A binding site made of helices and an adjoining loop poses a mixed chemical problem. On this target, a CARD domain-containing protein, nonpolar side chains lie among amides, charges and exposed backbone, and a binder must cover the former without leaving the latter stripped of water and short of partners.

The target sequence: MDQRARSYLLQNRQALESDIKTSYIMDHMIADDTLTVMEEEKVKAQTTQKERAAMLLKLIIAKDNYAYISFYNALQQEGYKDLAALLQDGLPIISPSNKNNSEDGITSYG

The starting binder, a nanobody: QVQLQESGGGLVQAGGSLRLSCAASGSSISSKIVGWYRQAPGKQREFVAISFKTVIRYAGSVKGRFTISRDNAKNTVYLQMNSLEPEDTAVYYCNVATRYSQYWGQGTQVTVSA

A model of the two together, with the target as the first chain:
Amino acid sequence: MDQRARSYLLQNRQALESDIKTSYIMDHMIADDTLTVMEEEKVKAQTTQKERAAMLLKLIIAKDNYAYISFYNALQQEGYKDLAALLQDGLPIISPSNKNNSEDGITSYG
Amino acid sequence: QVQLQESGGGLVQAGGSLRLSCAASGSSISSKIVGWYRQAPGKQREFVAISFKTVIRYAGSVKGRFTISRDNAKNTVYLQMNSLEPEDTAVYYCNVATRYSQYWGQGTQVTVSA
Repeated sequence: MDQRARSYLLQNRQALESDIKTSYIMDHMIADDTLTVMEEEKVKAQTTQKERAAMLLKLIIAKDNYAYISFYNALQQEGYKDLAALLQDGLPIISPSNKNNSEDGITSYG
Repeated sequence: QVQLQESGGGLVQAGGSLRLSCAASGSSISSKIVGWYRQAPGKQREFVAISFKTVIRYAGSVKGRFTISRDNAKNTVYLQMNSLEPEDTAVYYCNVATRYSQYWGQGTQVTVSA
């Protein structure tokens, strides 16, 4: 996950953890193959709403740029407009050229 | 597996508009990230716009002038390009992506004359 995207999740962690009910958010993320059923079970194993939200965020932060976008969409679809607004400027760009070809472009010539 | 076919490119004067289309076949795009990229001669392919369900993001250079949209019933992605500038001249590529794979169209040429 891009450092900017990760920073937006971390900066807003307390608001996300206090406000999110995870079950419908996870349904969206499973439907688009971002979250696995095993990961959903890890979240559901937590006792409180705040602990479930914290576990979900921990899983998302460890993933890729697609996970940030999937989570943002889930927040919008479940009506978490204020939380989505906090994350809007952190949305990463999905680019094939983000894969580092620096060996070809930087080190290959010099 | 997804096949992509772009259309709608052409020659237009500065200040004009074009609408690009990208028809997808082989799989539904409703659950996938779709986007537009462009490549001018001698430059690397650059990001233009992406769409995923309710999520939309644009490159800064096109924000406010270009609009990405989709019609899931037609399995088609659009790029409405307004207020075109000569710097927008490029081959425009449609992209469909999942976490595991990416698919590209053949590209459509957009040429903006002064």

All structures and binding effects here are computed, and would take experiments to confirm. Numbering runs sequentially along each chain, not by an antibody scheme. Each design is made from, and compared with, the best so far, called the parent sequence.

## Design 1: Val55Thr

Swap in Val55Thr and the nanobody ends up a weaker predicted binder. Val55, in CDR2, nestles among the target's Ile69, Tyr72, Asn73 and Leu91, whereas the variant cannot be placed reliably. Threonine has nearly the same shape but trades a methyl for a hydroxyl, which probably suits these largely nonpolar surroundings poorly.

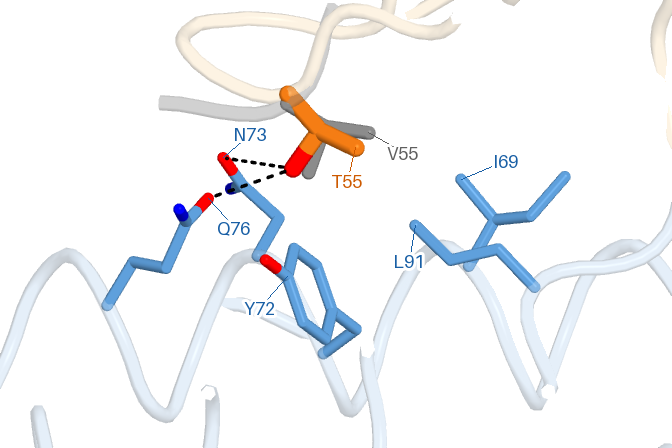
Val55Thr near target Ile69, Tyr72, Asn73 and Leu91, with the old side chain gray, the new one orange and target residues blue. Dashes in these pictures mark polar contacts in a single prediction; a bond that most other predictions lack is treated as absent in the text.

## Design 2: Phe52Leu and Arg99Lys

Predicted binding with Phe52Leu and Arg99Lys worsens sharply. Phe52 in CDR2 covers target Asp32, Ile69, Ser70 and Asn73. Arg99 in CDR3 forms a salt bridge with target Asp64 and hydrogen-bonds to the backbone of target Thr34. No dependable complex emerges. Losing either the flat ring or the branched guanidinium group could be responsible.

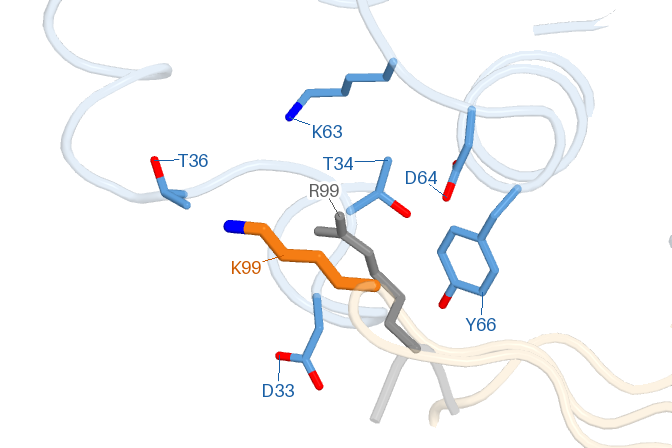
Arg99Lys beside target Thr34, Lys63, Asp64 and Tyr66.

## Design 3: Ile50Leu

In terms of predicted binding, Ile50Leu is a large improvement over the parent sequence. Ile50 in CDR2 only grazes target Ile69 and Pro92, while leucine rests against target Ile93. Elsewhere, the backbone of binder Ser31 gains a hydrogen bond to target Tyr66, and binder Ile33 reaches target Ile69. Moving the branch one carbon outward seems to put nonpolar bulk within reach of the target loop. Leu50 is carried forward.

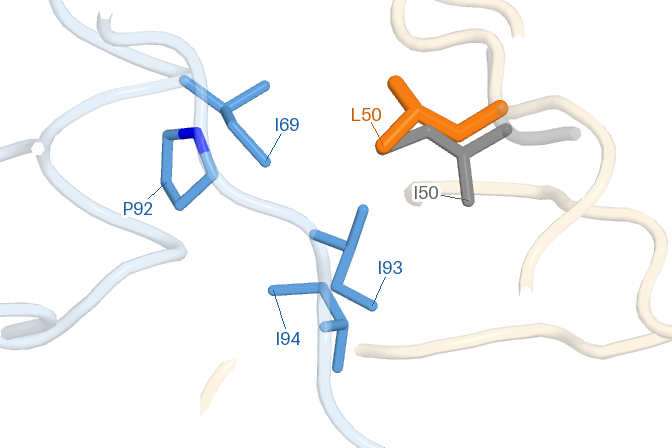
Ile50Leu among target Ile69, Pro92, Ile93 and Ile94.

## Design 4: Leu50Ile and Thr54Gly

All told, the Leu50Ile and Thr54Gly variant is expected to bind the target far more weakly. Its placement is uncertain. The first replacement gives up the leucine that reaches target Ile93. The second removes a CDR2 side chain that hydrogen-bonds to target Asn73 and Gln76. The reversal alone could explain the loss, so we learn little about glycine.

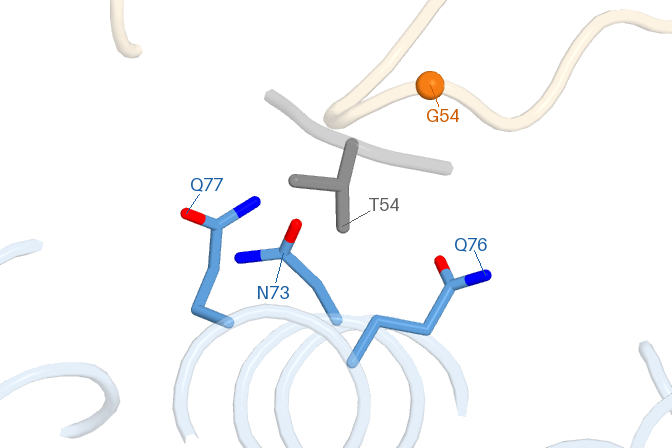
Thr54Gly beside target Asn73, Gln76 and Gln77.

## Design 5: Lys53Arg and Arg57Ile

Lys53Arg and Arg57Ile on the binder: predicted binding is far down against the parent sequence. Both CDR2 positions keep their neighbors, target Asn73 and Leu91 respectively, but isoleucine cannot make the hydrogen bond that Arg57 donates to the Leu91 backbone. The binder shifts, and its Leu50 leaves target Ile93. That bond may anchor the loop, though neither replacement is tested alone.

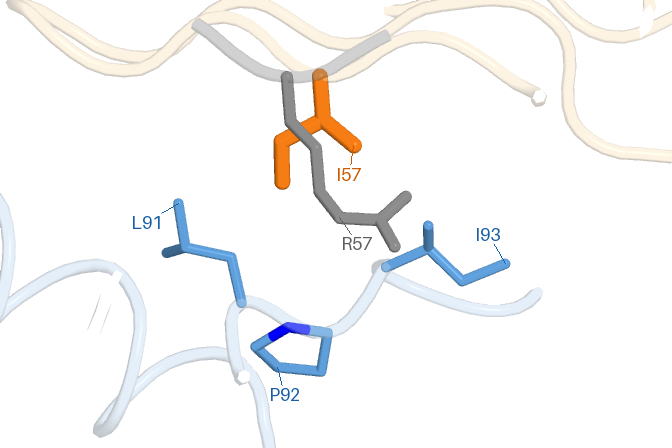
Arg57Ile next to target Leu91, Pro92 and Ile93.

## Design 6: Leu50Val

Swap in Leu50Val and the nanobody is predicted to end up a much weaker binder. Leucine touches target Ile93, and with valine no convincing bound arrangement appears. Valine is shorter and, like isoleucine, branches next to the backbone. Both results suggest that this position needs its bulk farther out.

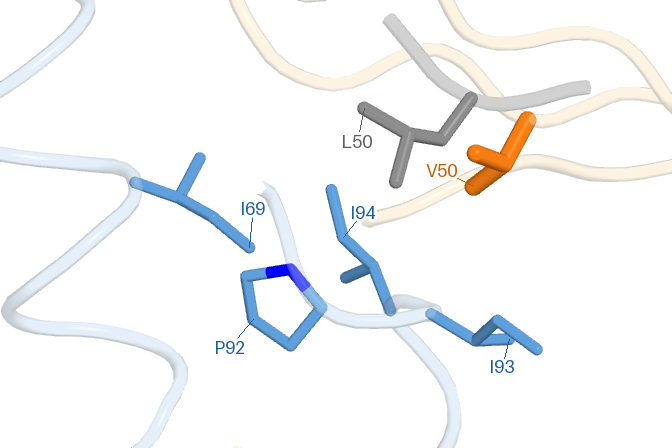
Leu50Val among target Ile69, Pro92, Ile93 and Ile94.

## Design 7: Lys53Asp

Computed binding with Lys53Asp worsens. Lysine lies against target Asn73, and aspartate keeps that contact while adding hydrogen bonds to target Asn73 and Gln77, so the contacts do not explain the loss. One possibility is the charge reversal, which puts a carboxylate in the neighborhood of target Asp32.

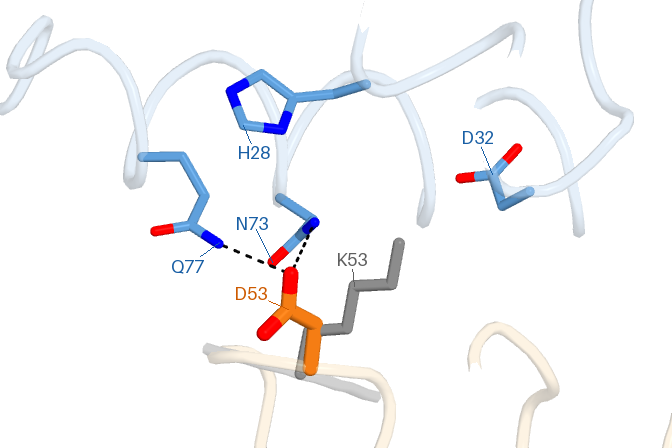
Lys53Asp with target His28, Asp32, Asn73 and Gln77.

## Design 8: Thr54Ser and Arg99Leu

In terms of predicted binding, Thr54Ser with Arg99Leu is a long step backward. Serine keeps the side-chain hydrogen bonds to target Asn73 and Gln76, but loses threonine's backbone bond to Asn73 and its fit against Gln76 and Gln77. Leucine still meets target Thr34 and Tyr66 but cannot pair with Asp64. The missing salt bridge is a plausible cause, although both replacements may contribute.

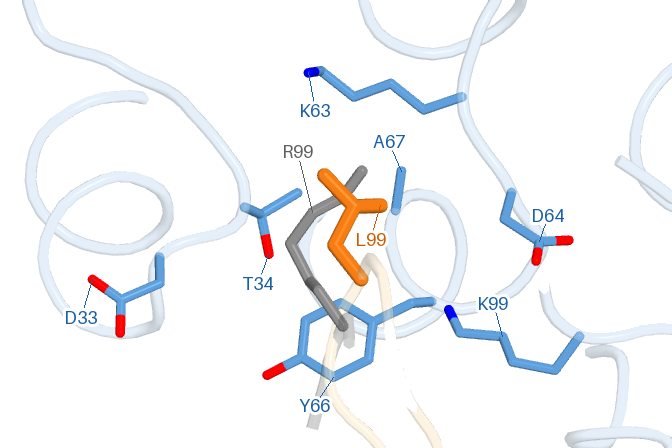
Arg99Leu beside target Thr34, Lys63, Asp64 and Tyr66.

## Design 9: Ile33Tyr and Thr54Val

All told, the Ile33Tyr and Thr54Val variant is predicted to bind the target more strongly. In CDR1, tyrosine keeps isoleucine's contacts with target Tyr66 and Ile69, gives up Ile94, and hydrogen-bonds to the Tyr66 backbone. Valine loses threonine's side-chain hydrogen bonds, yet keeps the backbone bond to target Asn73 and lies along Asn73, Gln76 and Gln77.

The binder resettles, and its Leu50 slips off target Ile93. Neither replacement can claim the gain alone, but a hydroxyl at position 54 appears dispensable here. Both enter the parent sequence.

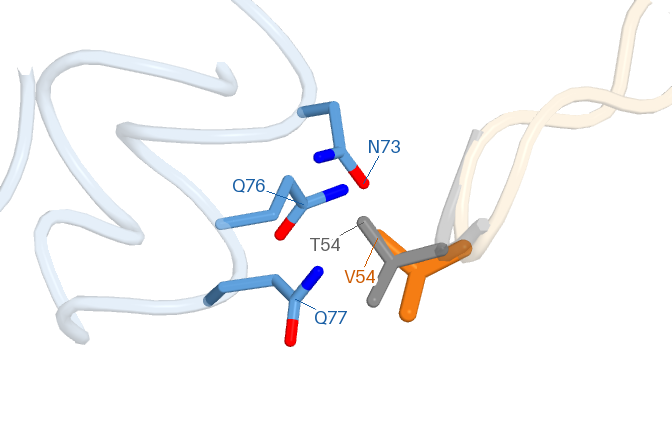
Thr54Val beside target Asn73, Gln76 and Gln77.

## Design 10: Tyr33Arg

Tyr33Arg on the binder: predicted binding is steeply down. Tyrosine lays its ring against target Tyr66 and Ile69, while the arginine variant has no well-defined position on the target. Arginine can also donate hydrogen bonds, but a flexible, charged chain is probably a poor match for this nonpolar patch.

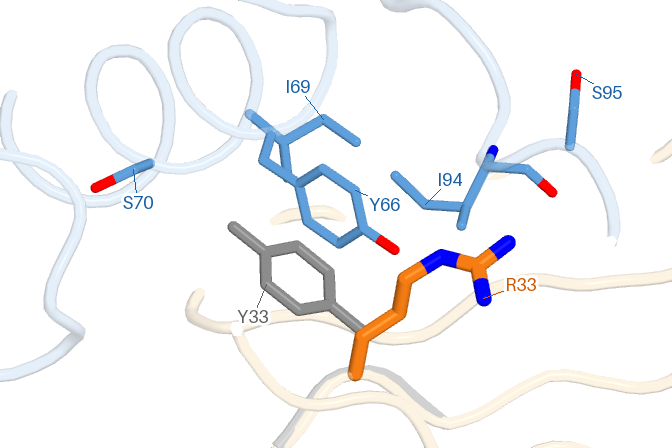
Tyr33Arg, laid onto the parent's pose, near target Tyr66, Ile69 and Ile94.

## Design 11: Leu50Phe

Swap in Leu50Phe and the nanobody ends up a stronger predicted binder. In the current parent sequence, leucine merely brushes target Ile69, Pro92 and Ile94. Phenylalanine spans target Ile69, Leu91 and Ile93, bridging helix and loop, which fits the idea that nonpolar reach matters here. Binder Tyr33 also moves its hydrogen bond from the backbone of target Tyr66 to that of Ile94, and binder Phe52 picks up target Tyr66. Phe50 is kept.

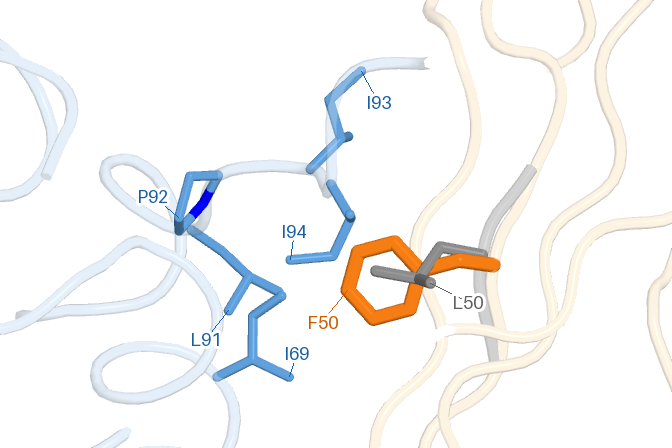
Leu50Phe among target Ile69, Leu91, Pro92, Ile93 and Ile94.

## Design 12: Phe52Trp and Arg99Phe

Modelled binding with Phe52Trp and Arg99Phe worsens greatly. Tryptophan keeps most of the old ring's contacts but loses target Tyr66. Phe99 finds no lasting partner, so the salt bridge to target Asp64 disappears. The binder shifts, parting its Tyr33 from target Ile94 and its Phe50 from target Leu91. Extra bulk, lost charge or both could be the cause.

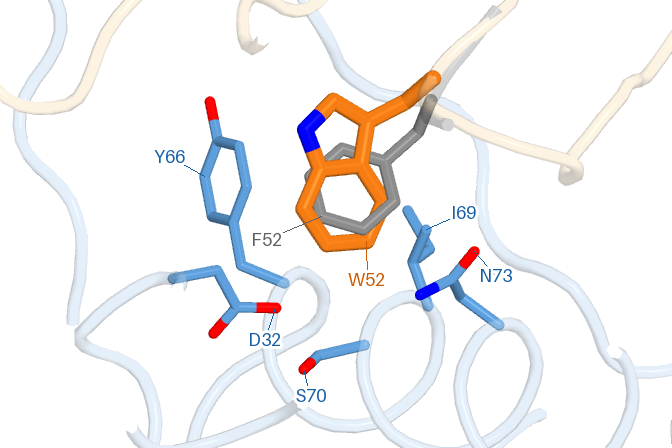
Phe52Trp with target Asp32, Tyr66, Ile69, Ser70 and Asn73.

## Design 13: Phe52Ile and Tyr100Phe

In terms of predicted binding, Phe52Ile with Tyr100Phe is a major step backward. Isoleucine only skims target Ile69 and Asn73, where the ring covers a broad patch. In CDR3, Phe100 settles on target Asp33, which tyrosine hardly reaches. The binder moves, and its Lys53 loses a salt bridge to target Asp32. Lost coverage at position 52 is the likelier cause, though it is not isolated.

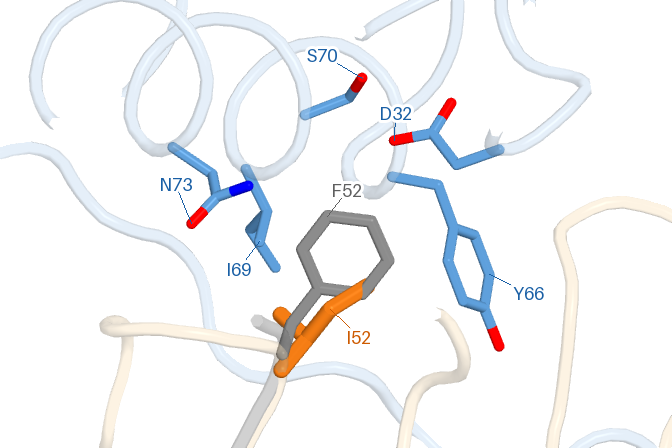
Phe52Ile with target Asp32, Tyr66, Ile69, Ser70 and Asn73.

## Design 14: Ser101Lys

All told, the Ser101Lys variant is expected to bind the target about as well as the parent sequence. This CDR3 serine rests on target Asn101, whereas lysine makes only glancing contact with target Glu103. Opposite charges probably gain little when they meet so loosely. Serine stays.

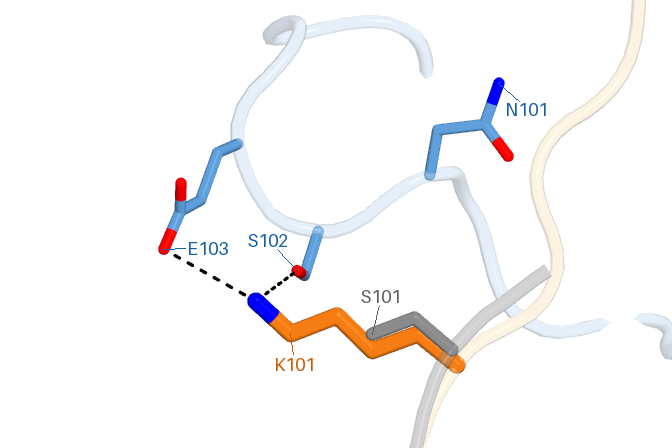
Ser101Lys near target Asn101, Ser102 and Glu103.

## Design 15: Ala97Ser

Ala97Ser on the binder: computed binding is down against the parent sequence. The alanine methyl, in CDR3, sits against target Ile94, while serine scarcely meets target Ile94 or Tyr66. Binder Phe50 also loses target Leu91 and Ile93. A hydroxyl is costly to bury without a partner, and it may unsettle this nonpolar cluster.

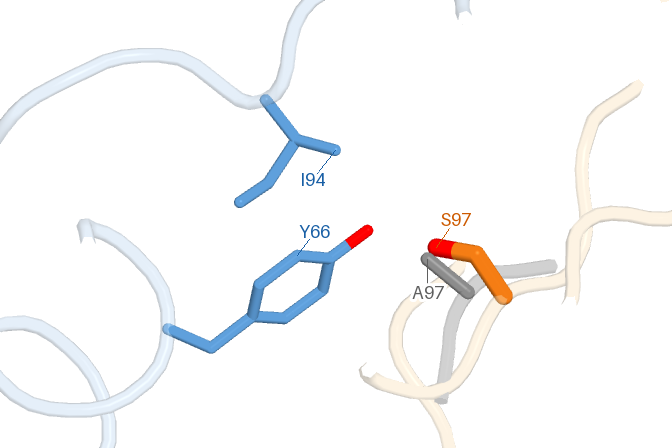
Ala97Ser beside target Tyr66 and Ile94.

## Design 16: Val55Trp

Swap in Val55Trp and the predicted result is a far weaker binder. Valine now fits among target Tyr72, Asn73 and Leu91, and the tryptophan variant yields no trustworthy complex. The indole is probably too large. Taken with the threonine result, this suggests a space for something both small and nonpolar.

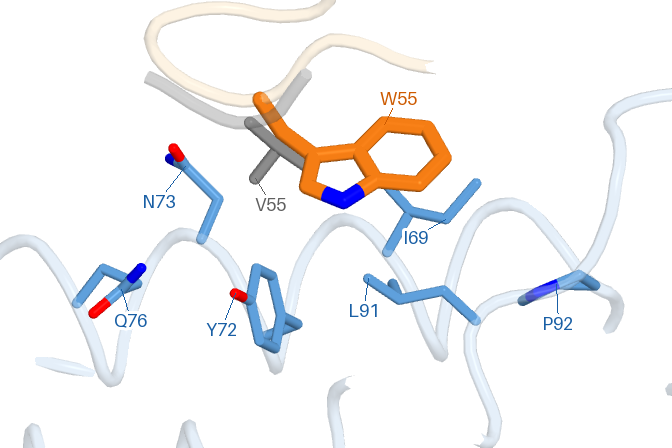
Val55Trp among target Ile69, Tyr72, Asn73 and Leu91.

## Design 17: Tyr33Trp and Ser101Pro

Predicted binding with Tyr33Trp and Ser101Pro worsens severely. Tryptophan leans on target Tyr66, giving up tyrosine's contacts with target Ile69 and Ile94 and its hydrogen bond to the Ile94 backbone. Proline loses touch with target Asn101, and the binder changes position. Either the bulkier ring or a stiffened CDR3 backbone could be at fault.

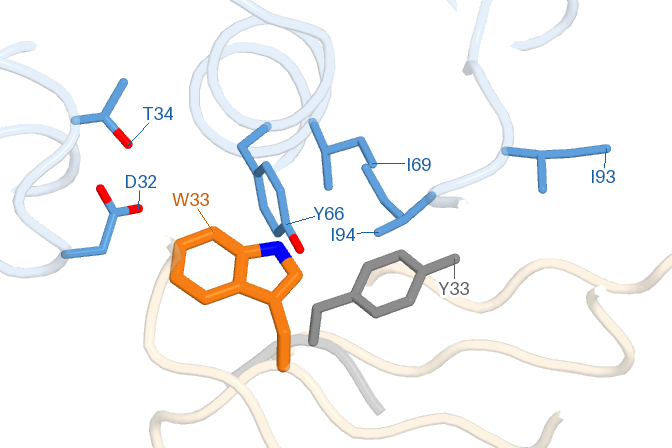
Tyr33Trp near target Tyr66, Ile69, Ile93 and Ile94.

## Design 18: Gln102Asn

In terms of predicted binding, Gln102Asn is a step backward. Glutamine, in CDR3, hydrogen-bonds to the backbone of target Ser95. Asparagine bonds instead to the backbone of target Ser97 and Lys99, and pairs main chain to main chain with target Asn101. Meanwhile binder Tyr33 loses its bond to target Ile94, and binder Phe50 loses target Leu91 and Ile93. The shorter amide may win its new bonds at the expense of more valuable contacts.

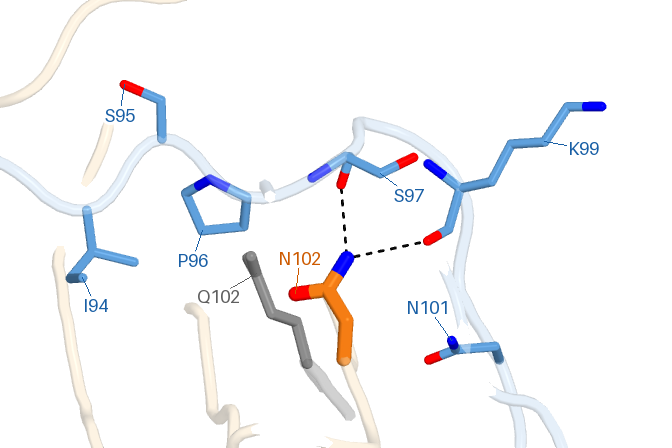
Gln102Asn along target Ser95, Ser97, Lys99 and Asn101.

## What the target asks of a binder

The best sequence is design 11, which carries Ile33Tyr, Ile50Phe and Thr54Val and is predicted to bind far better than the start: QVQLQESGGGLVQAGGSLRLSCAASGSSISSKYVGWYRQAPGKQREFVAFSFKVVIRYAGSVKGRFTISRDNAKNTVYLQMNSLEPEDTAVYYCNVATRYSQYWGQGTQVTVSA

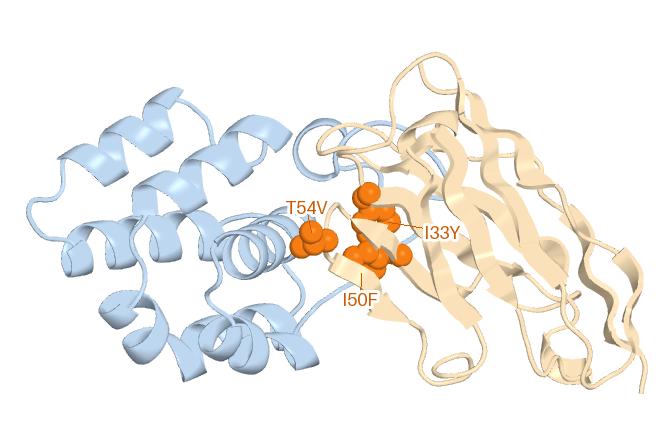
The whole final complex, with the target pale blue, the binder pale orange and the side chains from Ile33Tyr, Ile50Phe and Thr54Val as orange spheres.

The predictions favor nonpolar coverage of target Ile69, Leu91, Ile93 and Ile94. Single replacements give the clearest guidance for the binder: a far-reaching hydrophobic side chain at 50, phenylalanine being the best tried, a compact nonpolar one at 55, alanine over serine at 97, and tyrosine over arginine at 33. The framework residues Tyr37, Phe47 and Trp104 also hold the target loop, but are never varied.

Around this core, the predictions favor binder Lys53 near target Asp32 and binder Gln102 on the loop backbone. Paired replacements support, less firmly, a phenyl ring at 52, Arg57 for the backbone of target Leu91, and Arg99 for target Asp64. Binder position 54 accepts valine alongside Tyr33, and 101 tolerates lysine.

On the binder, the predictions disfavor hydroxyls at 55 and 97, great bulk at 55, branching next to the backbone at 50, and negative charge at 53. They also give no reward for extra hydrogen bonds that come at the cost of the nonpolar core.